Substitutions in a minibinder against a Moorena FkbM family methyltransferase

The site on this FkbM family methyltransferase, from an unclassified Moorena, posed a problem of mixed chemistry. Its strands set aliphatic and aromatic side chains beside both acids and lysines, so a binder had to cover nonpolar surface while accommodating charges of either sign. All structures and binding outcomes here were computed from modelled interfaces, and none was measured.

The target sequence, possibly one domain of the protein: MGYYPNIIKIDVEGFELEVLKGIQTVLSSSTLKAVFIEVHFKLLEENGYTNAIEMIVKILHKYGFSTTWIDFLHIVGFKSVIK

The 78-residue starting minibinder: MRLVSRINKLENENQIELNLYDEEGEMLLIADYFKDTGELSFFYLDEDDEPKSKTIQKKFSSIEEVIEASKEYLEEIQ

Folding the sequences together gives this model.
């Protein structure tokens, strides 16, 4: 059996949404506690992505993560304490 | 205090990324340095599994300096 990470960071310069859509197995893993995502506002705007932040949040919520802005540029998905 | 056992390093012309692991293979700290801006950001879970980040503004001359700064920060938060 392969091991899944406890923390991942997504820093893909405008492809954040595509990466999230492609890592379903990792997002479903019971070992994953946090997903840090660096949001590249300029690159998203230049590539014409609107509502990308809303879509990122929806995907993270779908996989059971709570979300918050941990600083100006980063969204984090993390597991709720109470289950 | 958990000790760093392994460091995965990725470097390109713009960026240095470090993943610091303990001897059990759990990630302790992610460090991400952008060479053109001098921003070094750290990402981790604290002892209650709450997500944390910290960004410092400092120019580094080598990956070895970034590694040392990352280890120092990890010691500070533990």
């Amino acid at each position: 059996m392969g091991y899944y990470p406890n923390i991942i960071k997504i820093d893909v310069e405008g492809f954040e949404l595509e990466v999230l859509k492609g890592i379903q197995t990792v997002l479903s893993s019971s070992t994953l506690k946090a997903v840090f995502i660096e949001v590249h506002f300029k690159l998203l705007e230049e590539n014409g992505y609107t509502n990308a932040i809303e879509m990122i949040v929806k995907i993270l919520h779908k996989y059971g993560f709570s979300t918050t802005w941990i600083d100006f540029l980063h969204i984090v998905g993390f597991k709720s304490v109470i289950k | 205090m958990r000790l760093v056992s392994r460091i995965n390093k990725l470097e390109n012309e713009n960026q240095i990324e470090l993943n610091l692991y303990d001897e059990e293979g759990e990630m302790l700290l992610i460090a991400d340095y952008f060479k053109d801006t001098g921003e070094l950001s750290f990402f981790y879970l604290d002892e209650d599994d709450e997500p944390k980040s910290k960004t410092i503004q400092k120019k580094f001359s080598s990956i070895e300096e970034v590694i040392e700064a990352s280890k120092e920060y990890l010691e500070e938060i533990q």

Each step applied several substitutions to the working design, the best found up to then, and was judged against it. Substitutions always refer to the binder.

Step 1 was Q15R/M27I. Q15, on the binder's second strand, had hydrogen bonded to target D11, while loop residue M27 lay against target I7 and made a backbone hydrogen bond to N6. Predicted affinity went up, and this became the working design. R15 formed salt bridges with target D11 and E38, despite sitting near K9, and I27 kept the methionine's contacts. Pairing one cation with two acids was the likelier source of the gain, though neither substitution was tested alone.

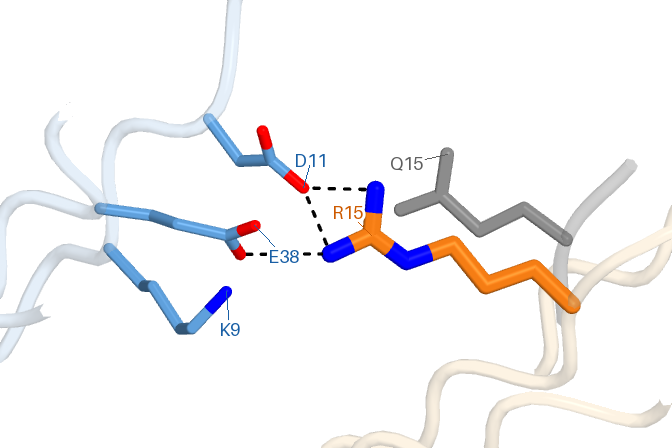
Q15R beside target K9, D11 and E38, with the old side chain gray, the new one orange and target residues blue. These views use one predicted model apiece and draw its polar contacts as dashes; the description keeps to bonds found in a majority of the models.

Step 2, R15Q/I27M/D49G, reversed both substitutions and replaced D49 on the fifth strand, which had formed a salt bridge with target K33. The model indicated impaired binding, and the variant was dropped. Q15 only grazed target D11, M27 matched the contacts of I27, and G49 lost K33. Giving up ion pairs at two places probably explained the decline.

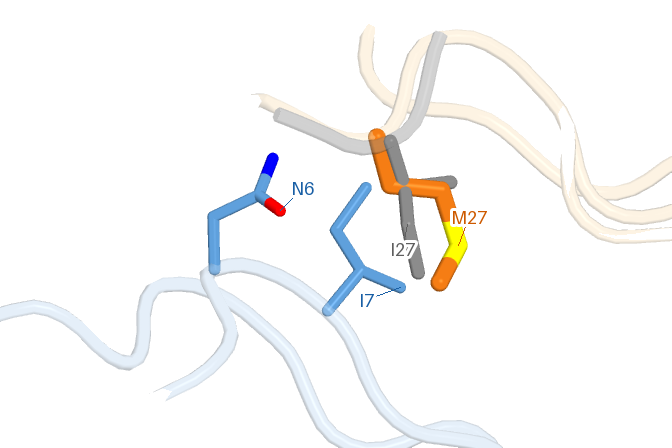
I27M beside target N6 and I7.

Step 3 brought D32E/F34L/F43H. On the third strand, D32 had paired with target K9 and F34 had brushed E38; on the fourth, F43 had rested against target K9, F36 and H74. Expected affinity fell, so the working design stood. E32 kept its salt bridge, L34 made no steady contact, and H43 retained the phenylalanine's neighbors while hydrogen bonding to K9. However, binder R15 traded target E38 for E13. That shift, or a more polar ring against target F36, may have outweighed the new bond.

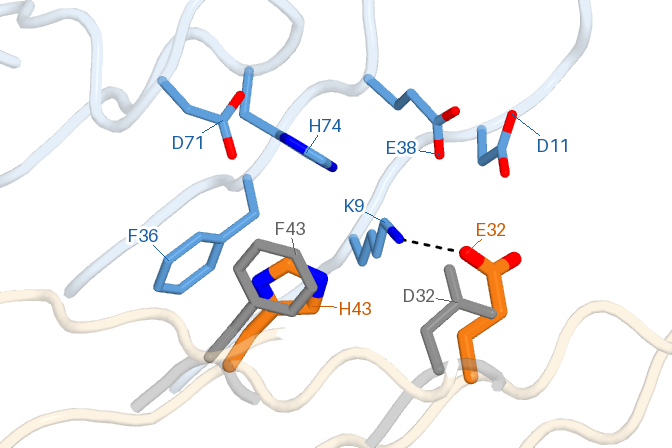
F43H and D32E among target K9, D11, F36, E38, D71 and H74.

Step 4 was N14M/E26D/E50M. Loop residue N14 had no lasting contact, E26 lay against target N6, and E50, on the fifth strand, scarcely reached target F78. Predicted affinity rose, and all three were carried forward. M14 remained out of contact and D26 stayed on N6, but M50 now packed against F78. A flexible nonpolar chain plausibly suited that aromatic ring better than a carboxylate had.

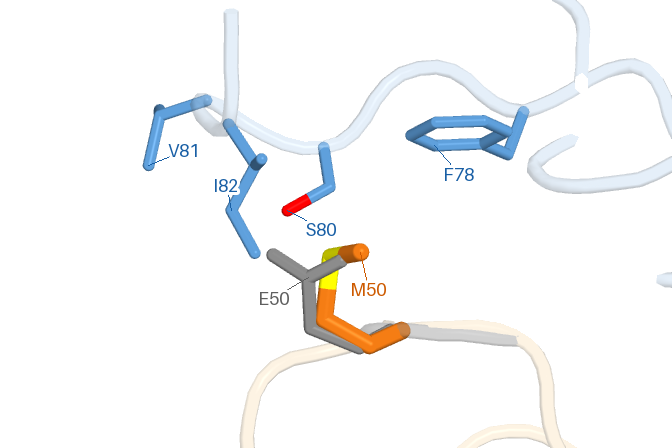
E50M near target F78, S80, V81 and I82.

Step 5 combined E17H/M50F. E17, on the second strand, had only skimmed target K9, and M50 had covered F78. Modelled binding was essentially unaltered, and the working design was retained. H17 made no steady contact, F50 also covered F78, and binder L45 lost touch with target A34. Position 50 seemed to accept either large hydrophobe.

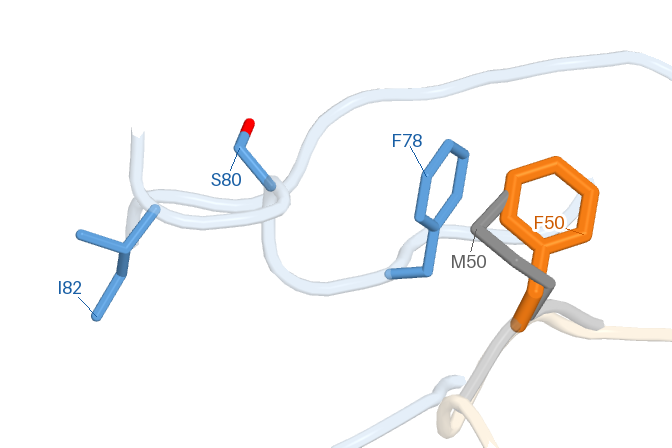
M50F near target F78, S80 and I82.

Step 6 introduced E24M/I27Y/K52W. Loop residue E24 had been clear of the target, I27 had met N6 and I7, and K52 had brushed target F36 and I70. Computed affinity declined, and none was kept. Y27 preserved the backbone bond and reached target P5 as well, binder S53 hydrogen bonded to target D71, and M24 and W52 added nothing. These contacts did not explain the loss.

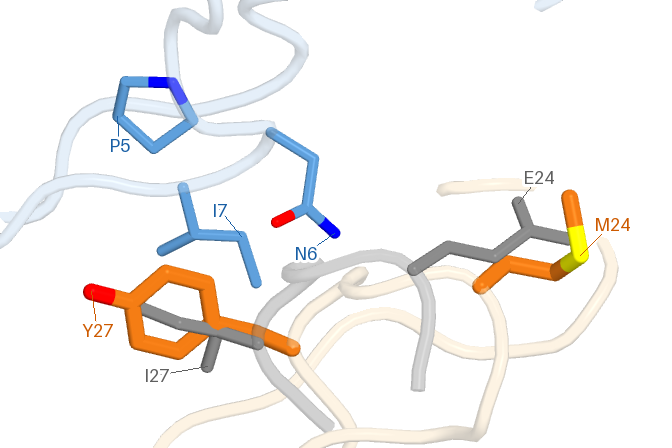
I27Y and E24M, shown with target P5, N6 and I7.

Step 7 was R15P/F43L/L45Y. R15 had bridged target D11 and E38, F43 had lain on K9, F36 and H74, and L45, also on the fourth strand, had covered target I7, K33 and A34. Predicted affinity dropped sharply, and the variant was discarded. No reliable bound arrangement emerged. Proline removes both the charge and a backbone amide hydrogen that strands use for pairing, and the other two substitutions reshaped the nonpolar face, so any of them could have contributed.

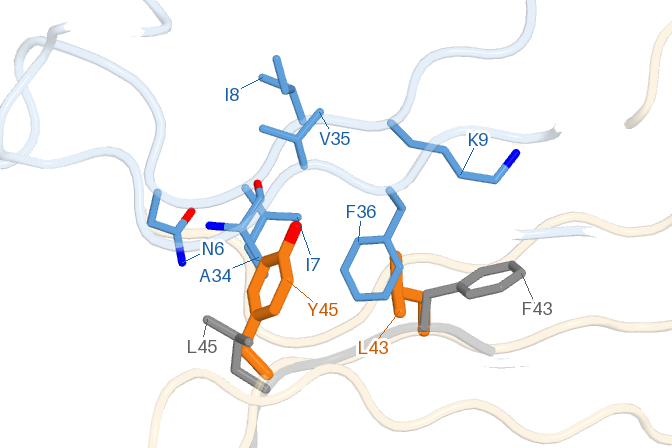
L45Y and F43L laid onto the earlier design's pose, with target N6 to K9 and A34 to F36.

Step 8 made E17W/D48A/D49Q. E17 had been marginal to target K9, loop residue D48 had grazed target S80, and D49 had paired with K33. The model pointed to weaker binding, leaving the working design unchanged. W17 only skimmed target D11, and neither A48 nor Q49 held a contact. As in step 2, losing the acid beside target K33 was a plausible cost.

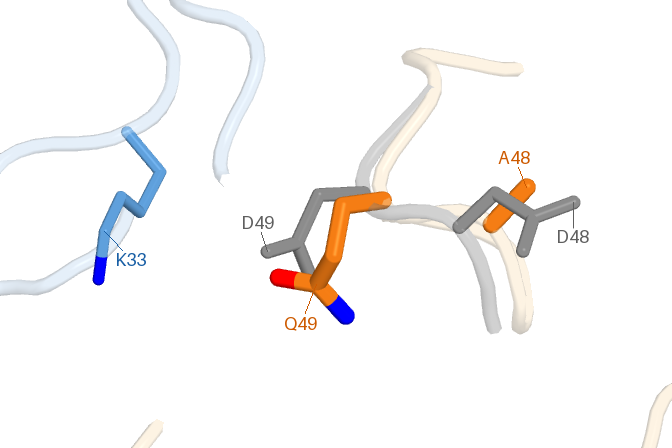
D49Q and D48A, shown with target K33.

Step 9 was F34K/Y44W/L45I. F34 had just reached target E38, Y44 had just reached F36, and L45 had covered I7, K33 and A34. Expected affinity rose, making this the working design. K34 formed a salt bridge with target E38, while W44 stayed peripheral. I45 kept target I7 and K33 but lost A34, and binder I30 gained I7. A second cation facing the target's acids offered the simplest explanation, although repacking around I7 may have shared in it.

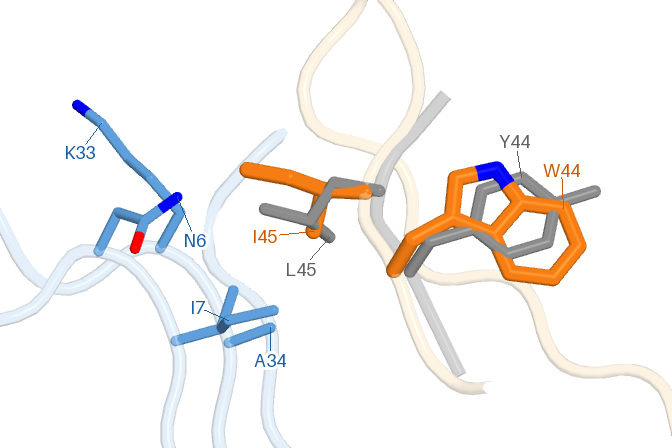
L45I and Y44W, shown with target N6, I7, K33 and A34.

Step 10 paired K34R/F43Y. K34 had bridged to target E38, and F43 had sat against K9, F36 and H74. Predicted affinity went down, and neither was adopted. R34 kept the bridge, and Y43 kept its neighbors while adding a hydrogen bond to H74. The contacts gave no clear cause; the hydroxyl may have cost more to take out of water than its bond returned.

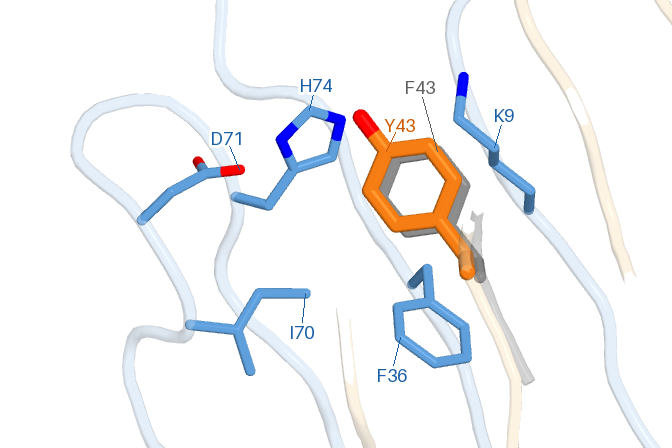
F43Y among target K9, F36, I70, D71 and H74.

Step 11 was D32L/I45G/K52L. D32 had paired with target K9, I45 had covered I7 and K33, and K52 had hardly met F36 and I70. Modelled binding was severely impaired, and the variant was set aside. It had no dependable pose. Leucine could not balance the target's lysine, and glycine, a poor strand former, offered no side chain to I7, so both were likely liabilities.

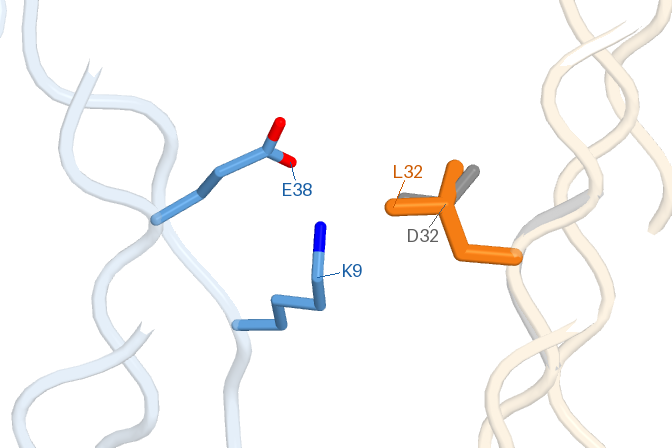
D32L laid onto the earlier design's pose, beside target K9 and E38.

Step 12 applied D32L/F43Y/M50K. D32 had been the partner of target K9, F43 had rested on K9, F36 and H74, and M50 by now touched both F78 and S80. Computed affinity fell steeply, and the working design stayed. L32 scarcely reached K9, Y43 again bonded to H74, and K50 left the target surface. Binder K34 gained a bridge to target D11, but R15 lost its bridge to E38. Losing the K9 ion pair and the F78 packing together probably made this worse than step 10.

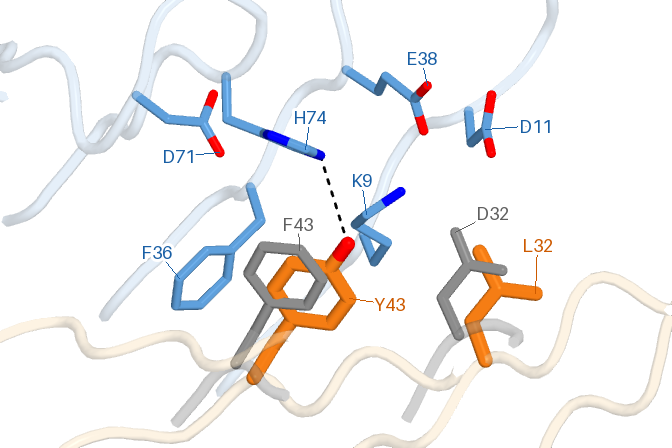
F43Y and D32L among target K9, D11, F36, E38, D71 and H74.

Step 13 was F43I/P51Y/K52H. F43 had met target K9, F36 and H74, and K52 had been peripheral, while P51, on the fifth strand, had nestled among target F36, I70, V76 and F78. Predicted affinity was far lower, and the variant was rejected. No pose could be trusted. Tyrosine may have been too large for the proline's nonpolar niche, though the aromatic ring at 43 had also gone.

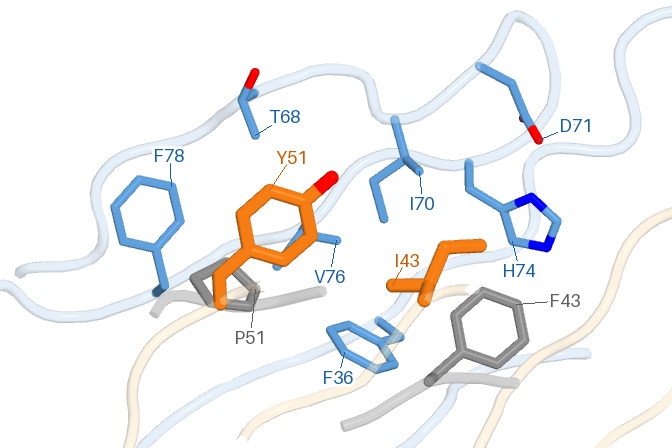
P51Y and F43I among target F36, T68, I70, D71, H74, V76 and F78.

Step 14, E17R/P51Y/K52H, again replaced the enclosed P51 and the peripheral K52, along with E17, which lay near the like charge of target D11. The model gave greatly weakened binding, and nothing was carried forward. The pose was again uncertain, this time with F43 intact. That strengthened the suspicion that P51Y crowded the site, without separating it from K52H.

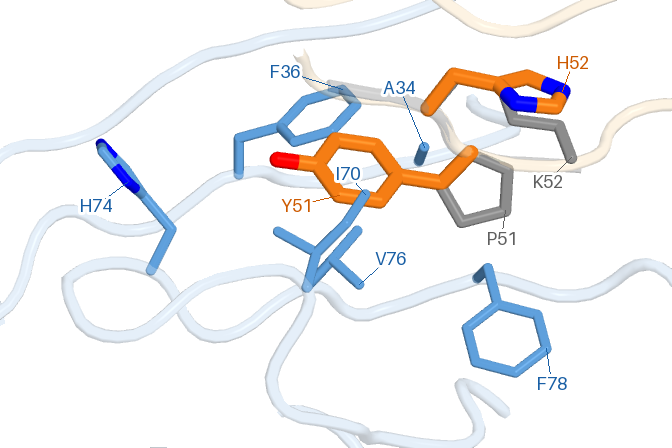
P51Y and K52H laid onto the earlier design's pose, with target A34, F36, I70, H74, V76 and F78.

Step 15 was E39V/I45L/S53R. E39, on the fourth strand, had no steady contact, I45 had covered target I7 and K33, and S53, on the fifth, had touched I70. Expected affinity fell, so the working design remained. V39 made no contact, L45 regained target A34, and R53 formed a salt bridge with target D71, but binder R15 lost E38. The new ion pair may not have made up for the old one.

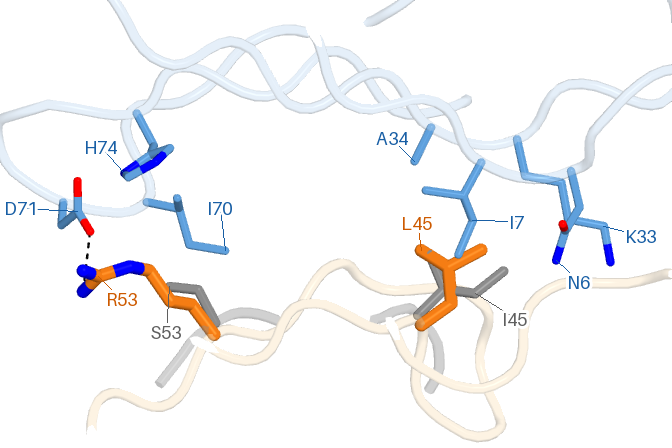
I45L and S53R, shown with target N6, I7, K33, A34, I70, D71 and H74.

Step 16 brought D26Y/F43Y/M50S. D26 had lain on target N6, F43 on K9, F36 and H74, and M50 on F78 and S80. Predicted affinity went down, and the set was dropped. Y26 additionally reached target T31 and Y43 bonded to H74, but S50 held no contact. Uncovering target F78 was a likely cost, and tyrosine at 43 had now accompanied a decline three times.

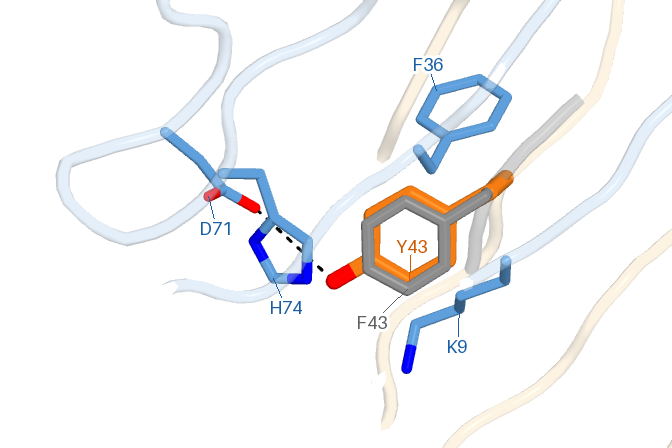
F43Y among target K9, F36, D71 and H74.

Step 17 was D26W/I27Q/M50T. D26 and I27 had lain along target N6 and I7, and M50 against F78 and S80. Modelled binding was much poorer, and the variant was not kept. W26 extended to target T31, Q27 retained the isoleucine's contacts, and T50 lost its hold. Exposing F78 while putting a polar amide against I7 may have compounded the damage.

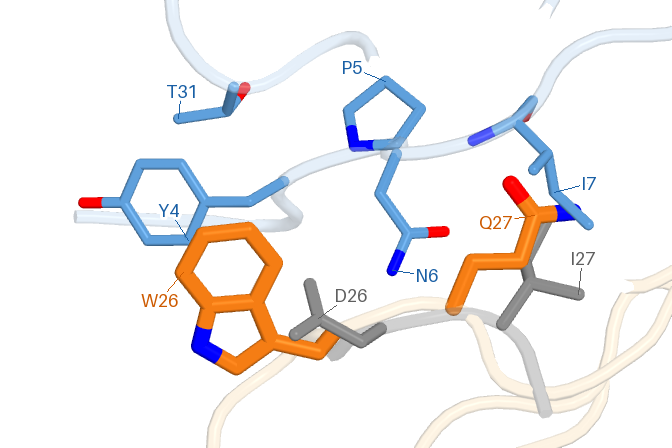
I27Q and D26W, shown with target Y4, P5, N6, I7 and T31.

The best design overall came from step 9. It carried N14M/Q15R/E26D/M27I/F34K/Y44W/L45I/E50M, had a confidently modelled interface, and was predicted to bind far better than the start.

Its sequence: MRLVSRINKLENEMRIELNLYDEEGDILLIADYKKDTGELSFFWIDEDDMPKSKTIQKKFSSIEEVIEASKEYLEEIQ

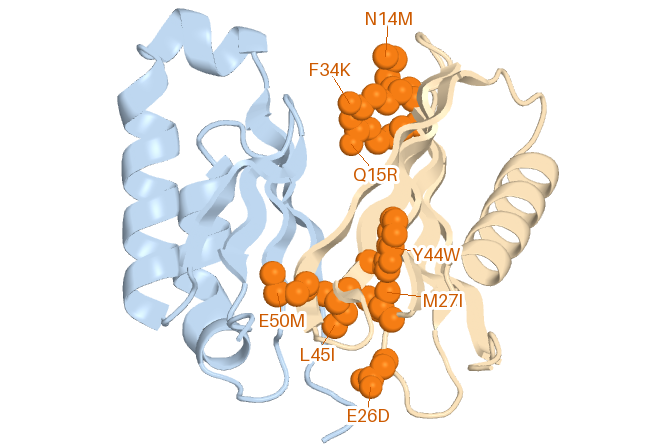
The whole final complex, with the target pale blue, the binder pale orange and side chains that differ from the start as orange spheres.

For this target, the predictions favored charges matched residue by residue: binder R15 and K34 facing target D11 and E38, with binder D32 facing target K9 and D49 beside K33. On the nonpolar surface they favored phenylalanine at 43 against target F36 and H74, compact proline at 51 among target F36, I70, V76 and F78, and methionine or phenylalanine at 50 over target F78. Isoleucines at 27, 30 and 45 covered target I7, and the backbone of 27 bonded to target N6 with every side chain tried.

The predictions disfavored variants that neutralized those charges, put a polar residue at 50, replaced F43, enlarged P51, or placed proline at 15 or glycine at 45. Extra hydrogen bonds from position 43 and larger aromatics at 26 or 27 added contacts but never accompanied a predicted gain. Because substitutions always came in groups, these preferences remained inferences, firmest where the same pattern recurred.